# Reading a minibinder's interface with RecX

A tyrosine on one helix of the regulatory protein RecX, from Chloroflexota, lies against a cluster of leucine and isoleucine side chains from our starting design, a 63-residue minibinder. All structures and outcomes here come from computation, and none has been measured.

Target sequence, possibly a single domain: MRKLTDDATPQHCLNVAYHYLTYRARSEVELRQYLHKRGFGDEVVGEIITRLKEQGLIDDVAFAQFWRDSRLSSKPRSKRLISQELKEKKVAEDTIKQVTNDIDDEESAYKLACCRVHMLAHLDYPDFQRRLSNYLAYRGFSYDVIRQTVSRLWKEKQSRT

Starting binder: MFSRRRRRRWIRFLAKLLAILLDPRERARRRRNRHHDRHHDDDEEELDEAIKILFKRLKKFLQ

Predicted structure:
């Protein structure tokens, strides 16, 4: 049974939270669930969450922006996949919508496809389509986006020859 | 491609956390509790490791 003073218990909880944040930014719910898993009660966890918000270390909008930016970098994922990942991190639906609404899947798929297209330049259309479509599907893009991207890059390939 | 804006966000977050962990007032507060908390020595060692991790990550981003 825990016999810590009020000062010791909140400070220990805060130290555990600081350490958890060294690995990456966290959502509020993700941190709350972790601290409960570590054995801290609702009152102490609420106090620490409030303090971390005041310090600017917990902010779900900022977390979602960090996550989105990471997932859109050199090998972009689709809007749907990023939204699903943010749901798994327990970010509120309104926040997910706010940070993902302006994601352009056509632009993202084109950027991702350009990383691969030089390796496919020698293929006829059926093989080009199949290989590129599978690559884009793995990153969560819809059929319509994939179809548009493959068609666009095929036309660009024909224009260069 | 990694934008300078995204990199700046990560650097600011890591630097802010590092500054908090190194703050003498926060360190003094943690030391006040060592007689009442059997986790204190483990907490201090764990936080020292966290500081090392943060320095390593910041160094990597600033290369």
């Amino acid at each position: 049974m825990r016999k810590l003073t009020d000062d010791a218990t909140p400070q220990h909880c805060l130290n555990v939270a600081y350490h958890y944040l060294t690995y990456r930014a966290r959502s509020e719910v993700e941190l709350r669930q972790y601290l409960h898993k570590r054995g801290f009660g609702d009152e102490v966890v609420g106090e620490i969450i409030t303090r971390l918000k005041e310090q600017g270390l917990i902010d779900d909008v900022a977390f979602a922006q960090f996550w989105r930016d990471s997932r859109l970098s050199s090998k972009p994922r689709s809007k749907r996949l990023i939204s699903q990942e943010l749901k798994e991190k327990k970010v509120a639906e309104d926040t997910i919508k706010q940070v993902t609404n302006d994601i352009d899947d056509e632009e993202s798929a084109y950027k991702l496809a350009c990383c691969r297209v030089h390796m496919l330049a020698h293929l006829d259309y059926p093989d080009f389509q199949r290989r590129l479509s599978n690559y884009l599907a793995y990153r969560g893009f819809s059929y319509d986006v994939i179809r548009q991207t493959v068609s666009r890059l095929w036309k660009e390939k024909q224009s260069r020859t | 491609m990694f934008s300078r804006r995204r990199r700046r966000r990560w650097i600011r977050f890591l630097a802010k956390l590092l500054a908090i962990l190194l703050d003498p007032r926060e360190r003094a507060r943690r030391r006040r509790n060592r007689h009442h908390d059997r986790h204190h020595d483990d907490d201090e060692e764990e936080l020292d490791e966290a500081i090392k991790i943060l320095f390593k990550r910041l160094k990597k981003f600033l290369q």

That tyrosine is the target's Tyr18. The binder's first helix runs past it and along the target's Leu57, Phe66 and Asp69. Its second helix reaches the target's Arg51, and its third follows the target from His12 to Tyr23. Every substitution is in the binder, and each variant is built on and compared with the best design so far.

## Variant 1

How does I20M change binding?

Result: Predicted binding weakens. The binder's Ile20, in helix 1, rests against the target's Tyr18, Gln55 and Leu57, whereas methionine yields no reliable pose. A longer, more flexible chain may fit this patch less well than branched isoleucine.

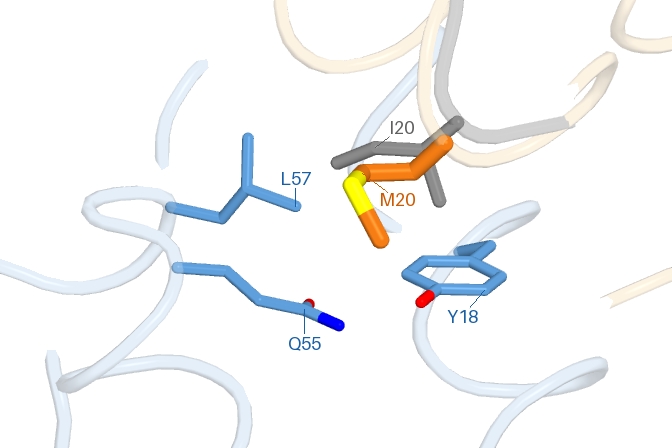
I20M beside the target's Tyr18, Gln55 and Leu57, with the old side chain gray, the new one orange and target residues blue. Throughout, dashed lines are the polar contacts of just the one model drawn; a bond that most other predictions lack is treated as absent in the text.

## Variant 2

Should we expect K16A with E26P to boost binding?

Result: No, expect a steep decline. The binder's Lys16 lies against the target's Leu57, and its Glu26, in helix 2, forms a salt bridge with the target's Arg51. The variant cannot be placed with confidence, and the pairing hides which substitution matters.

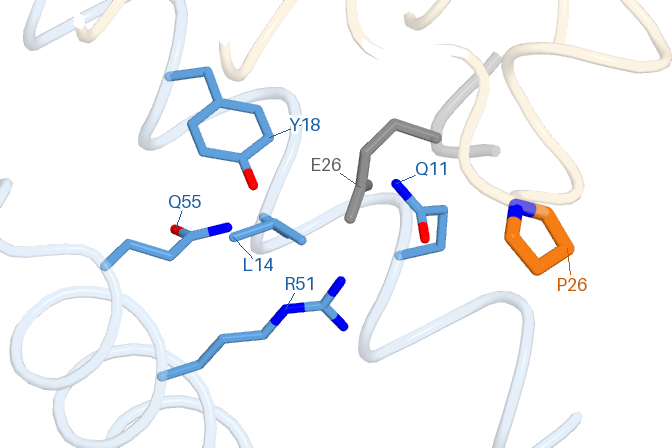
E26P laid onto the earlier pose, near the target's Tyr18, Arg51 and Gln55.

## Variant 3

What does F13W do to recognition of the target?

Result: Predicted recognition is essentially the same, so Phe13 stays. In helix 1, tryptophan keeps the contacts with the target's Leu21, Ala25 and Phe66 while trading Leu57 for Arg24. This largely hydrophobic patch seems to accept either aromatic ring.

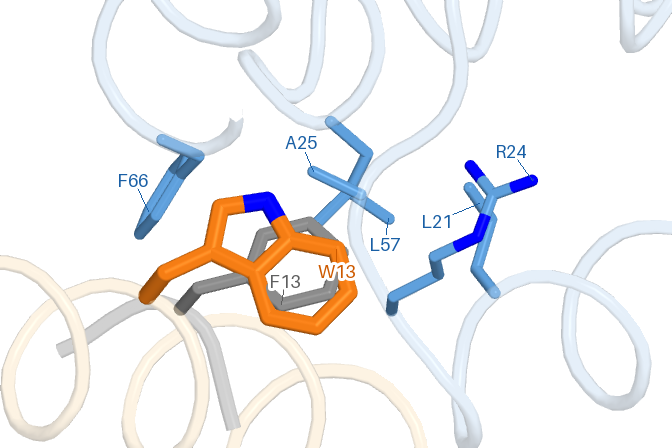
F13W among the target's Leu21, Arg24, Ala25, Leu57 and Phe66.

## Variant 4

Is M1Y with L54H a gain, a loss or neutral?

Result: Neutral in the prediction, and neither is kept. The binder's terminal residue goes from no lasting contact to grazing the target's Glu107. In helix 3, His54 lies against the target's Thr22 as leucine does and adds a hydrogen bond to its backbone. The binder's Arg57 loses its own bond there, perhaps cancelling any benefit.

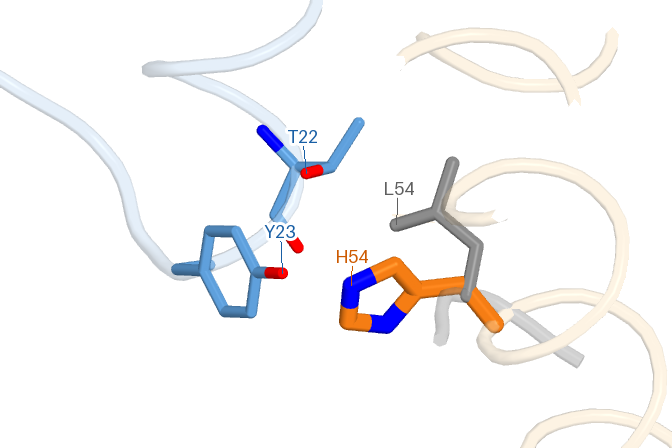
L54H beside the target's Thr22 and Tyr23.

## Variant 5

How do S3A and W10Q affect binding?

Result: They boost predicted binding greatly, and both carry forward. In helix 1, Ala3 brushes the target's Ser73, where serine makes no lasting contact. Gln10 keeps tryptophan's contact with the target's Phe66 but leaves Arg24.

The binder's Phe2 now meets the target's Ser73, its Arg5 forms a salt bridge with Asp69, and its Lys16 bonds to the backbone of Gly56. Less bulk at position 10 may let the helix settle, or alanine may stabilize it; the two effects are not separated.

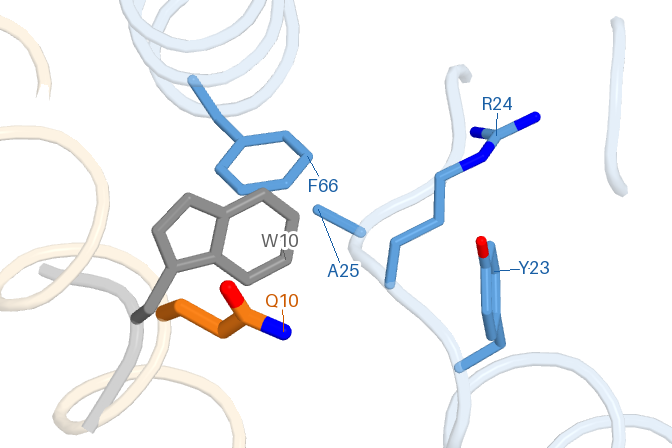
W10Q near the target's Tyr23, Arg24, Ala25 and Phe66.

## Variant 6

Should we expect A50S to strengthen binding?

Result: Yes, a boost is predicted, and Ser50 is kept. In helix 3, alanine only grazes the target's His19 and Thr22; serine also brushes Tyr18. The binder's Gln10 gains a hydrogen bond to the backbone of the target's Tyr23, while its Ile20 loses Tyr18. A small hydroxyl may suit these polar neighbours, but the contacts offer no clear explanation.

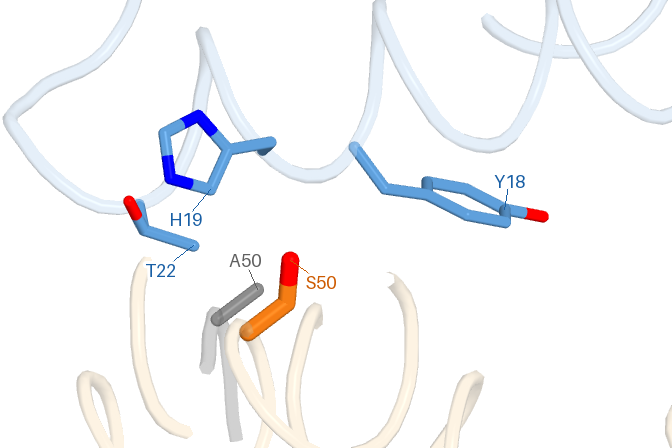
A50S beside the target's Tyr18, His19 and Thr22.

## Variant 7

How does recognition fare with K16R, D43N and L54A?

Result: Predicted recognition improves, and all three carry forward. The binder's Arg16 lies against the target's Gly56 and Leu57, without lysine's backbone hydrogen bond. In helix 3, Asp43's bond to the target's His12 gives way to Asn43 bonding with Arg2, touching Gln11 and reaching Asn15 through a backbone hydrogen bond. Ala54 gives up leucine's contact with the target's Thr22.

The binder's Ile20 also regains the target's Tyr18, and its Glu46 bonds to Asn15. The reorganized polar network may help, though no single substitution can take the credit.

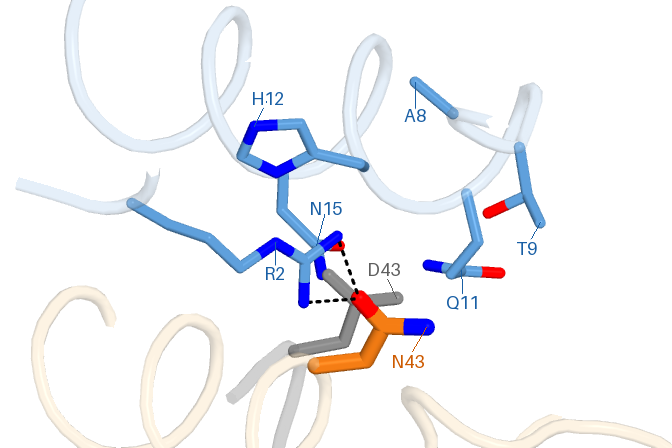
D43N among the target's Arg2, Gln11, His12 and Asn15.

## Variant 8

Would you label E26P alone a gain, a loss or neutral?

Result: A large predicted loss. The salt bridge to the target's Arg51 disappears, and proline makes no lasting contact. Proline also lacks a backbone hydrogen-bond donor, so both the lost charge and a disturbed helix 2 could contribute.

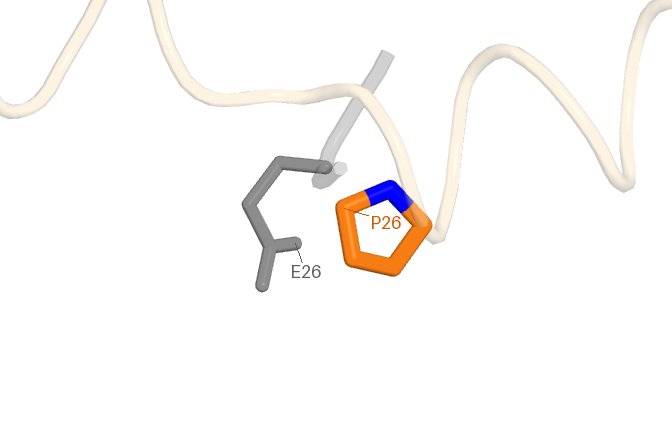
E26P, with the old binder laid onto the new pose and no target residue close enough to draw.

## Variant 9

How do R9F, Q10E and R30E change binding?

Result: They erode predicted binding. The binder's Arg9 has a salt bridge with the target's Asp69 and a hydrogen bond to Gln65. Phe9 loses both, lying against Ala25, Ala62 and Phe66. Glu10 still touches the target's Phe66, and in helix 2 Glu30 bonds to Asn15, where arginine only grazes Gln11. The lost polar anchors are a plausible cause, though not an isolated one.

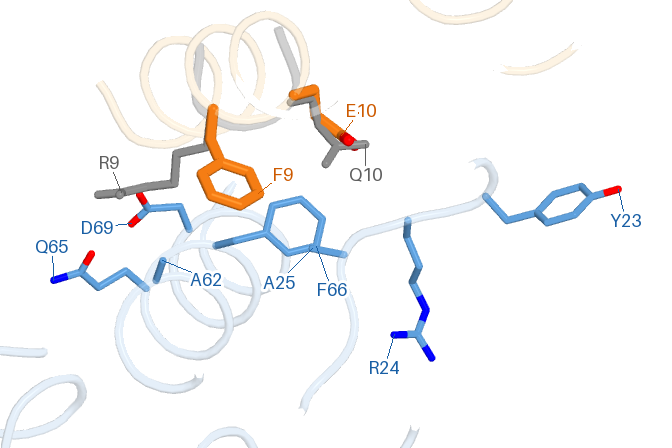
R9F and Q10E near the target's Ala25, Ala62, Gln65, Phe66 and Asp69.

## Variant 10

Is a boost likely from Q10E with N43D?

Result: No, expect a sharp decline. The binder's Glu10 keeps the contact with the target's Phe66. Asp43 returns to the target's His12, abandoning asparagine's partners Arg2, Gln11 and Asn15, and the binder's Glu46 loses its bonds to His12 and Asn15. Neutral amides may suit these positions better, though either substitution could be responsible.

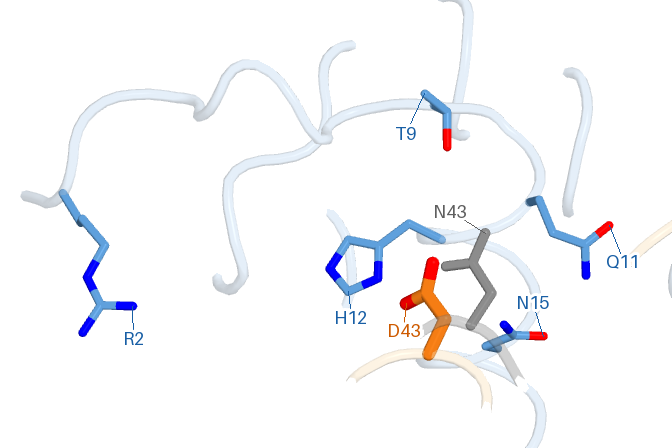
N43D near the target's Arg2, Gln11, His12 and Asn15.

## Variant 11

What happens to recognition with F2K, R16Q and S50L?

Result: Predicted recognition suffers badly, and no dependable pose emerges. The variant replaces Phe2, which lies on the target's Asp69, Leu72 and Ser73, and Arg16, which covers its Gly56 and Leu57. It also puts bulky leucine where Ser50 skims the helix bearing the target's Tyr18. Any of these could contribute.

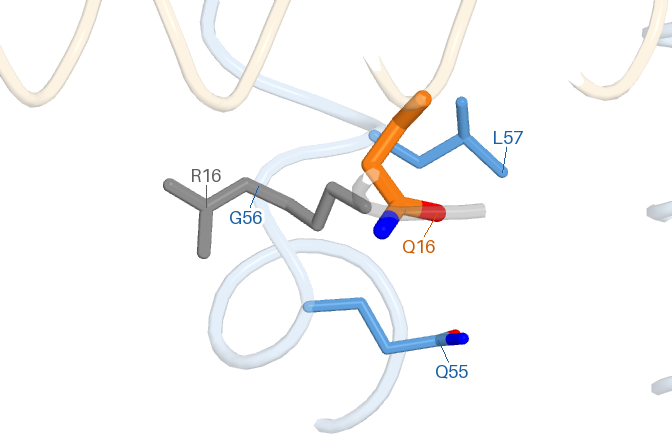
R16Q beside the target's Gln55, Gly56 and Leu57.

## Variant 12

Gain, loss or neutral for H39E?

Result: A large loss is predicted. The binder's His39, in the loop before helix 3, rests against the target's Arg2. Glutamate might seem a natural partner for arginine, yet it holds no contact and the pose shifts. Repulsion from the target's Asp7 or the binder's own acidic stretch may be the reason.

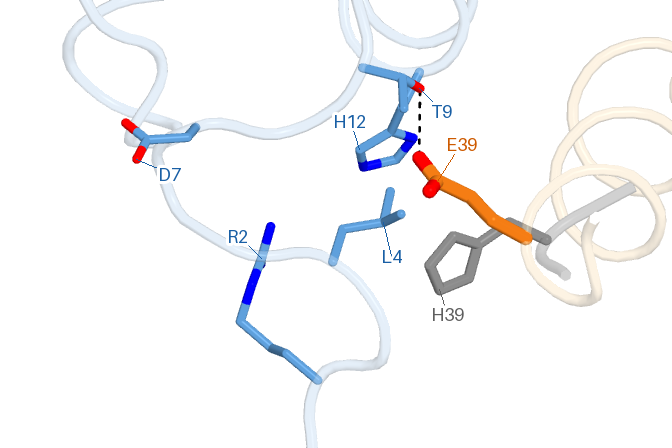
H39E near the target's Arg2, Asp7 and His12.

## Variant 13

How does R16H alter binding?

Result: It weakens predicted binding. Histidine keeps the target's Leu57 and bonds to the backbone of Gln55, but leaves Gly56. The binder's Arg57 also loses its bond to the target's Thr22. A long basic side chain seems to serve position 16 better, despite histidine's new hydrogen bond.

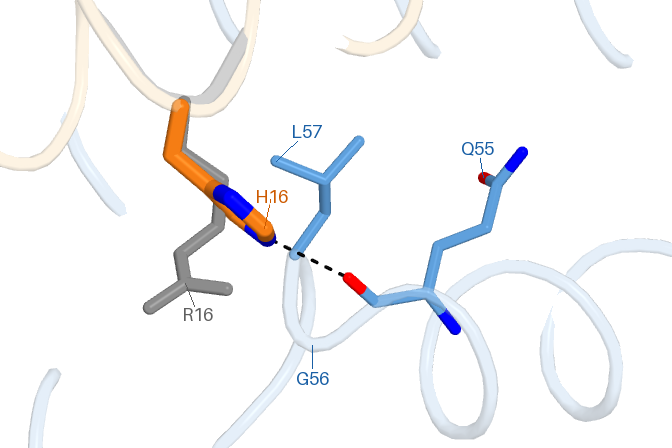
R16H beside the target's Gln55, Gly56 and Leu57.

## Variant 14

Should we expect more from H39N with D42Q?

Result: No, expect little change, and neither is kept. Both binder positions, in the loop and helix 3, touch the target's Arg2 before and after. Position 39 apparently tolerates a neutral amide, at least alongside Gln42, which fits the idea that glutamate's charge is the difficulty.

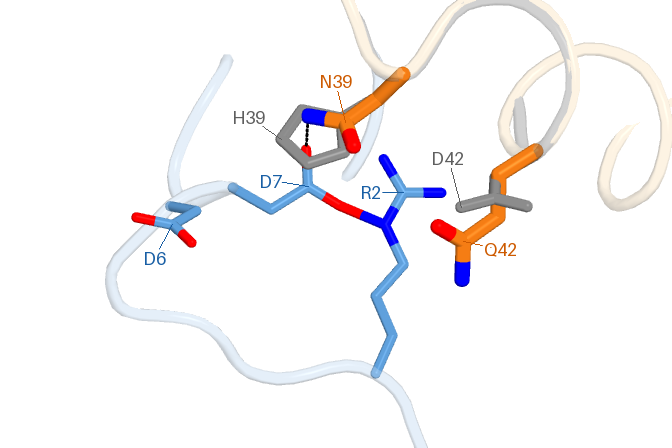
H39N and D42Q near the target's Arg2, Asp6 and Asp7.

## Variant 15

How well is the target recognized with F2Y, I20V and D37S?

Result: Predicted recognition suffers. The binder's Tyr2 retains the target's Asp69, Leu72 and Ser73, and Val20 retains Tyr18, Gln55 and Leu57. In the loop, Ser37 grazes the target's Asp7 and Ala8, where aspartate holds no contact. The contacts do not explain the decline, although smaller valine might fill its space less well.

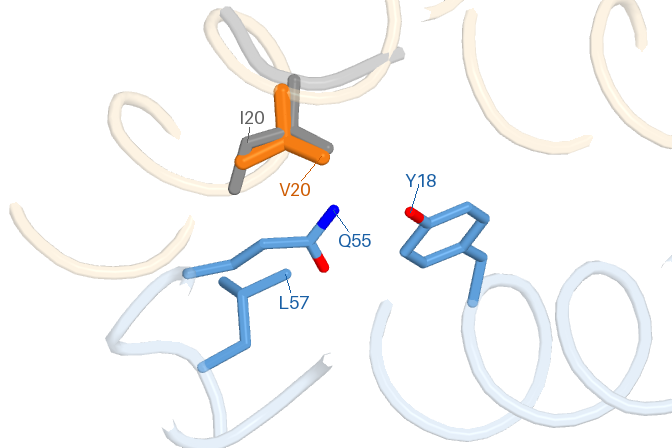
I20V against the target's Tyr18, Gln55 and Leu57.

## Variant 16

Which label fits R6H, F13Q and L14Q: gain, loss or neutral?

Result: A large predicted loss, with a shifted pose. The binder's Arg6 lies along the target's Phe66, Asp69 and Ser70 and bonds to Ser73; histidine merely skims Gln65, Arg68 and Asp69. Gln13 gives up phenylalanine's contacts with the target's Leu21 and Ala25 and bonds to the backbone of Leu57. Gln14 bonds to the backbone of the target's Thr22, which leucine only grazes.

The binder's Arg5 also loses its salt bridge with the target's Asp69. The new polar bonds seem unable to repay these losses along helix 1.

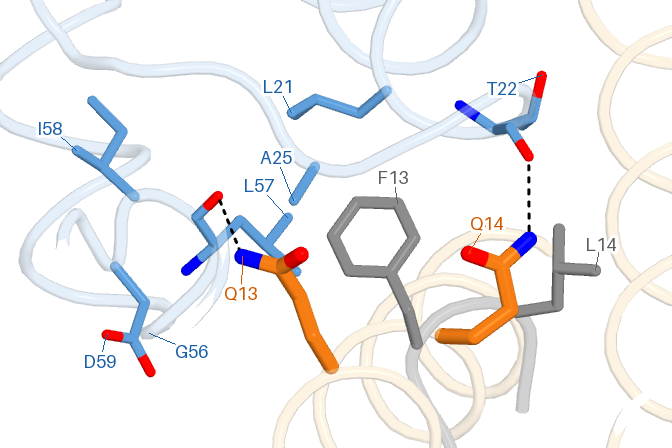
F13Q and L14Q near the target's Leu21, Thr22, Ala25 and Leu57.

## Variant 17

What does F2G do to binding?

Result: It erodes predicted binding. Phenylalanine covers the target's Asp69, Leu72 and Ser73, while glycine hardly reaches Asp69 and Ser73. The binder's Arg5 also packs less against Asp69. The ring probably secures this end of helix 1, which flexible glycine may loosen.

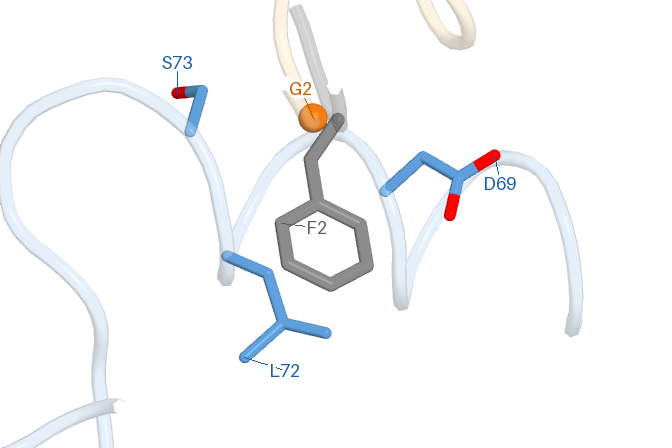
F2G beside the target's Asp69, Leu72 and Ser73.

## Variant 18

Should we expect R57M to boost binding?

Result: No, expect a steep decline. The binder's Arg57, in helix 3, lies against the target's Tyr23 and bonds to the backbone of Thr22. Methionine offers length without charge or a hydrogen-bond donor, and gives no trustworthy pose. Arginine's polar tip probably matters.

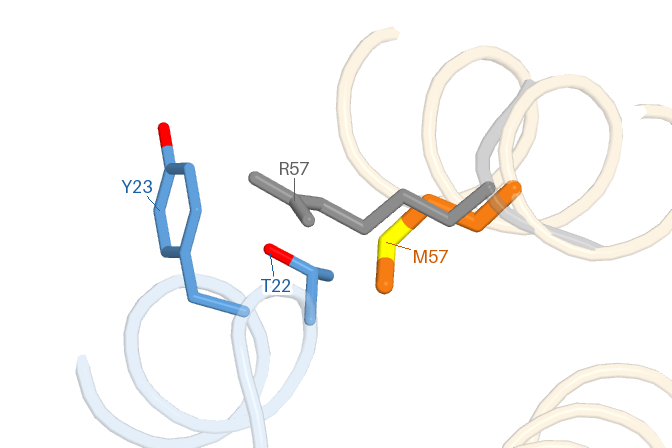
R57M laid onto the earlier pose, beside the target's Thr22 and Tyr23.

## What the predictions favor

The best design overall is variant 7, carrying S3A, W10Q, K16R, D43N, A50S and L54A. It is predicted to bind far better than the start, with a confidently modelled interface.

Final binder: MFARRRRRRQIRFLARLLAILLDPRERARRRRNRHHDRHHDDNEEELDESIKIAFKRLKKFLQ

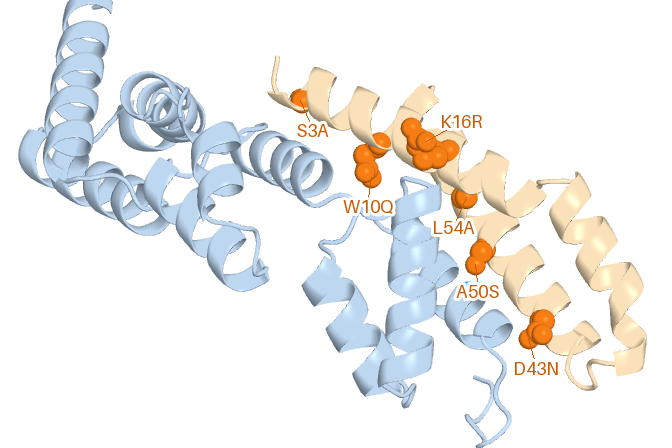
The final complex, with the target pale blue, the binder pale orange and side chains that differ from the start as orange spheres.

On the binder's first helix, the predictions favor an aromatic ring at 13 and aliphatic residues at 17, 20 and 21, covering the target's Tyr18, Leu21 and Leu57. Isoleucine is the preferred choice tried at 20, and a long basic residue suits 16. Toward the target's Phe66, Asp69 and Ser73, they favor Phe2 and arginines at 5, 6 and 9, with Ala3 and Gln10 supported as a pair.

Elsewhere on the binder, they favor Glu26 opposite the target's Arg51, Asn43 and Glu46 in the polar network around its Arg2 and Asn15, serine at 50, and Arg57 against its Thr22 and Tyr23.

They argue against glycine at 2, histidine at 16, methionine at 20 or 57, proline at 26 and glutamate at 39. Less certainly, they discourage acids at 10 and 43, and trading the hydrophobic packing at 13 for a hydrogen bond.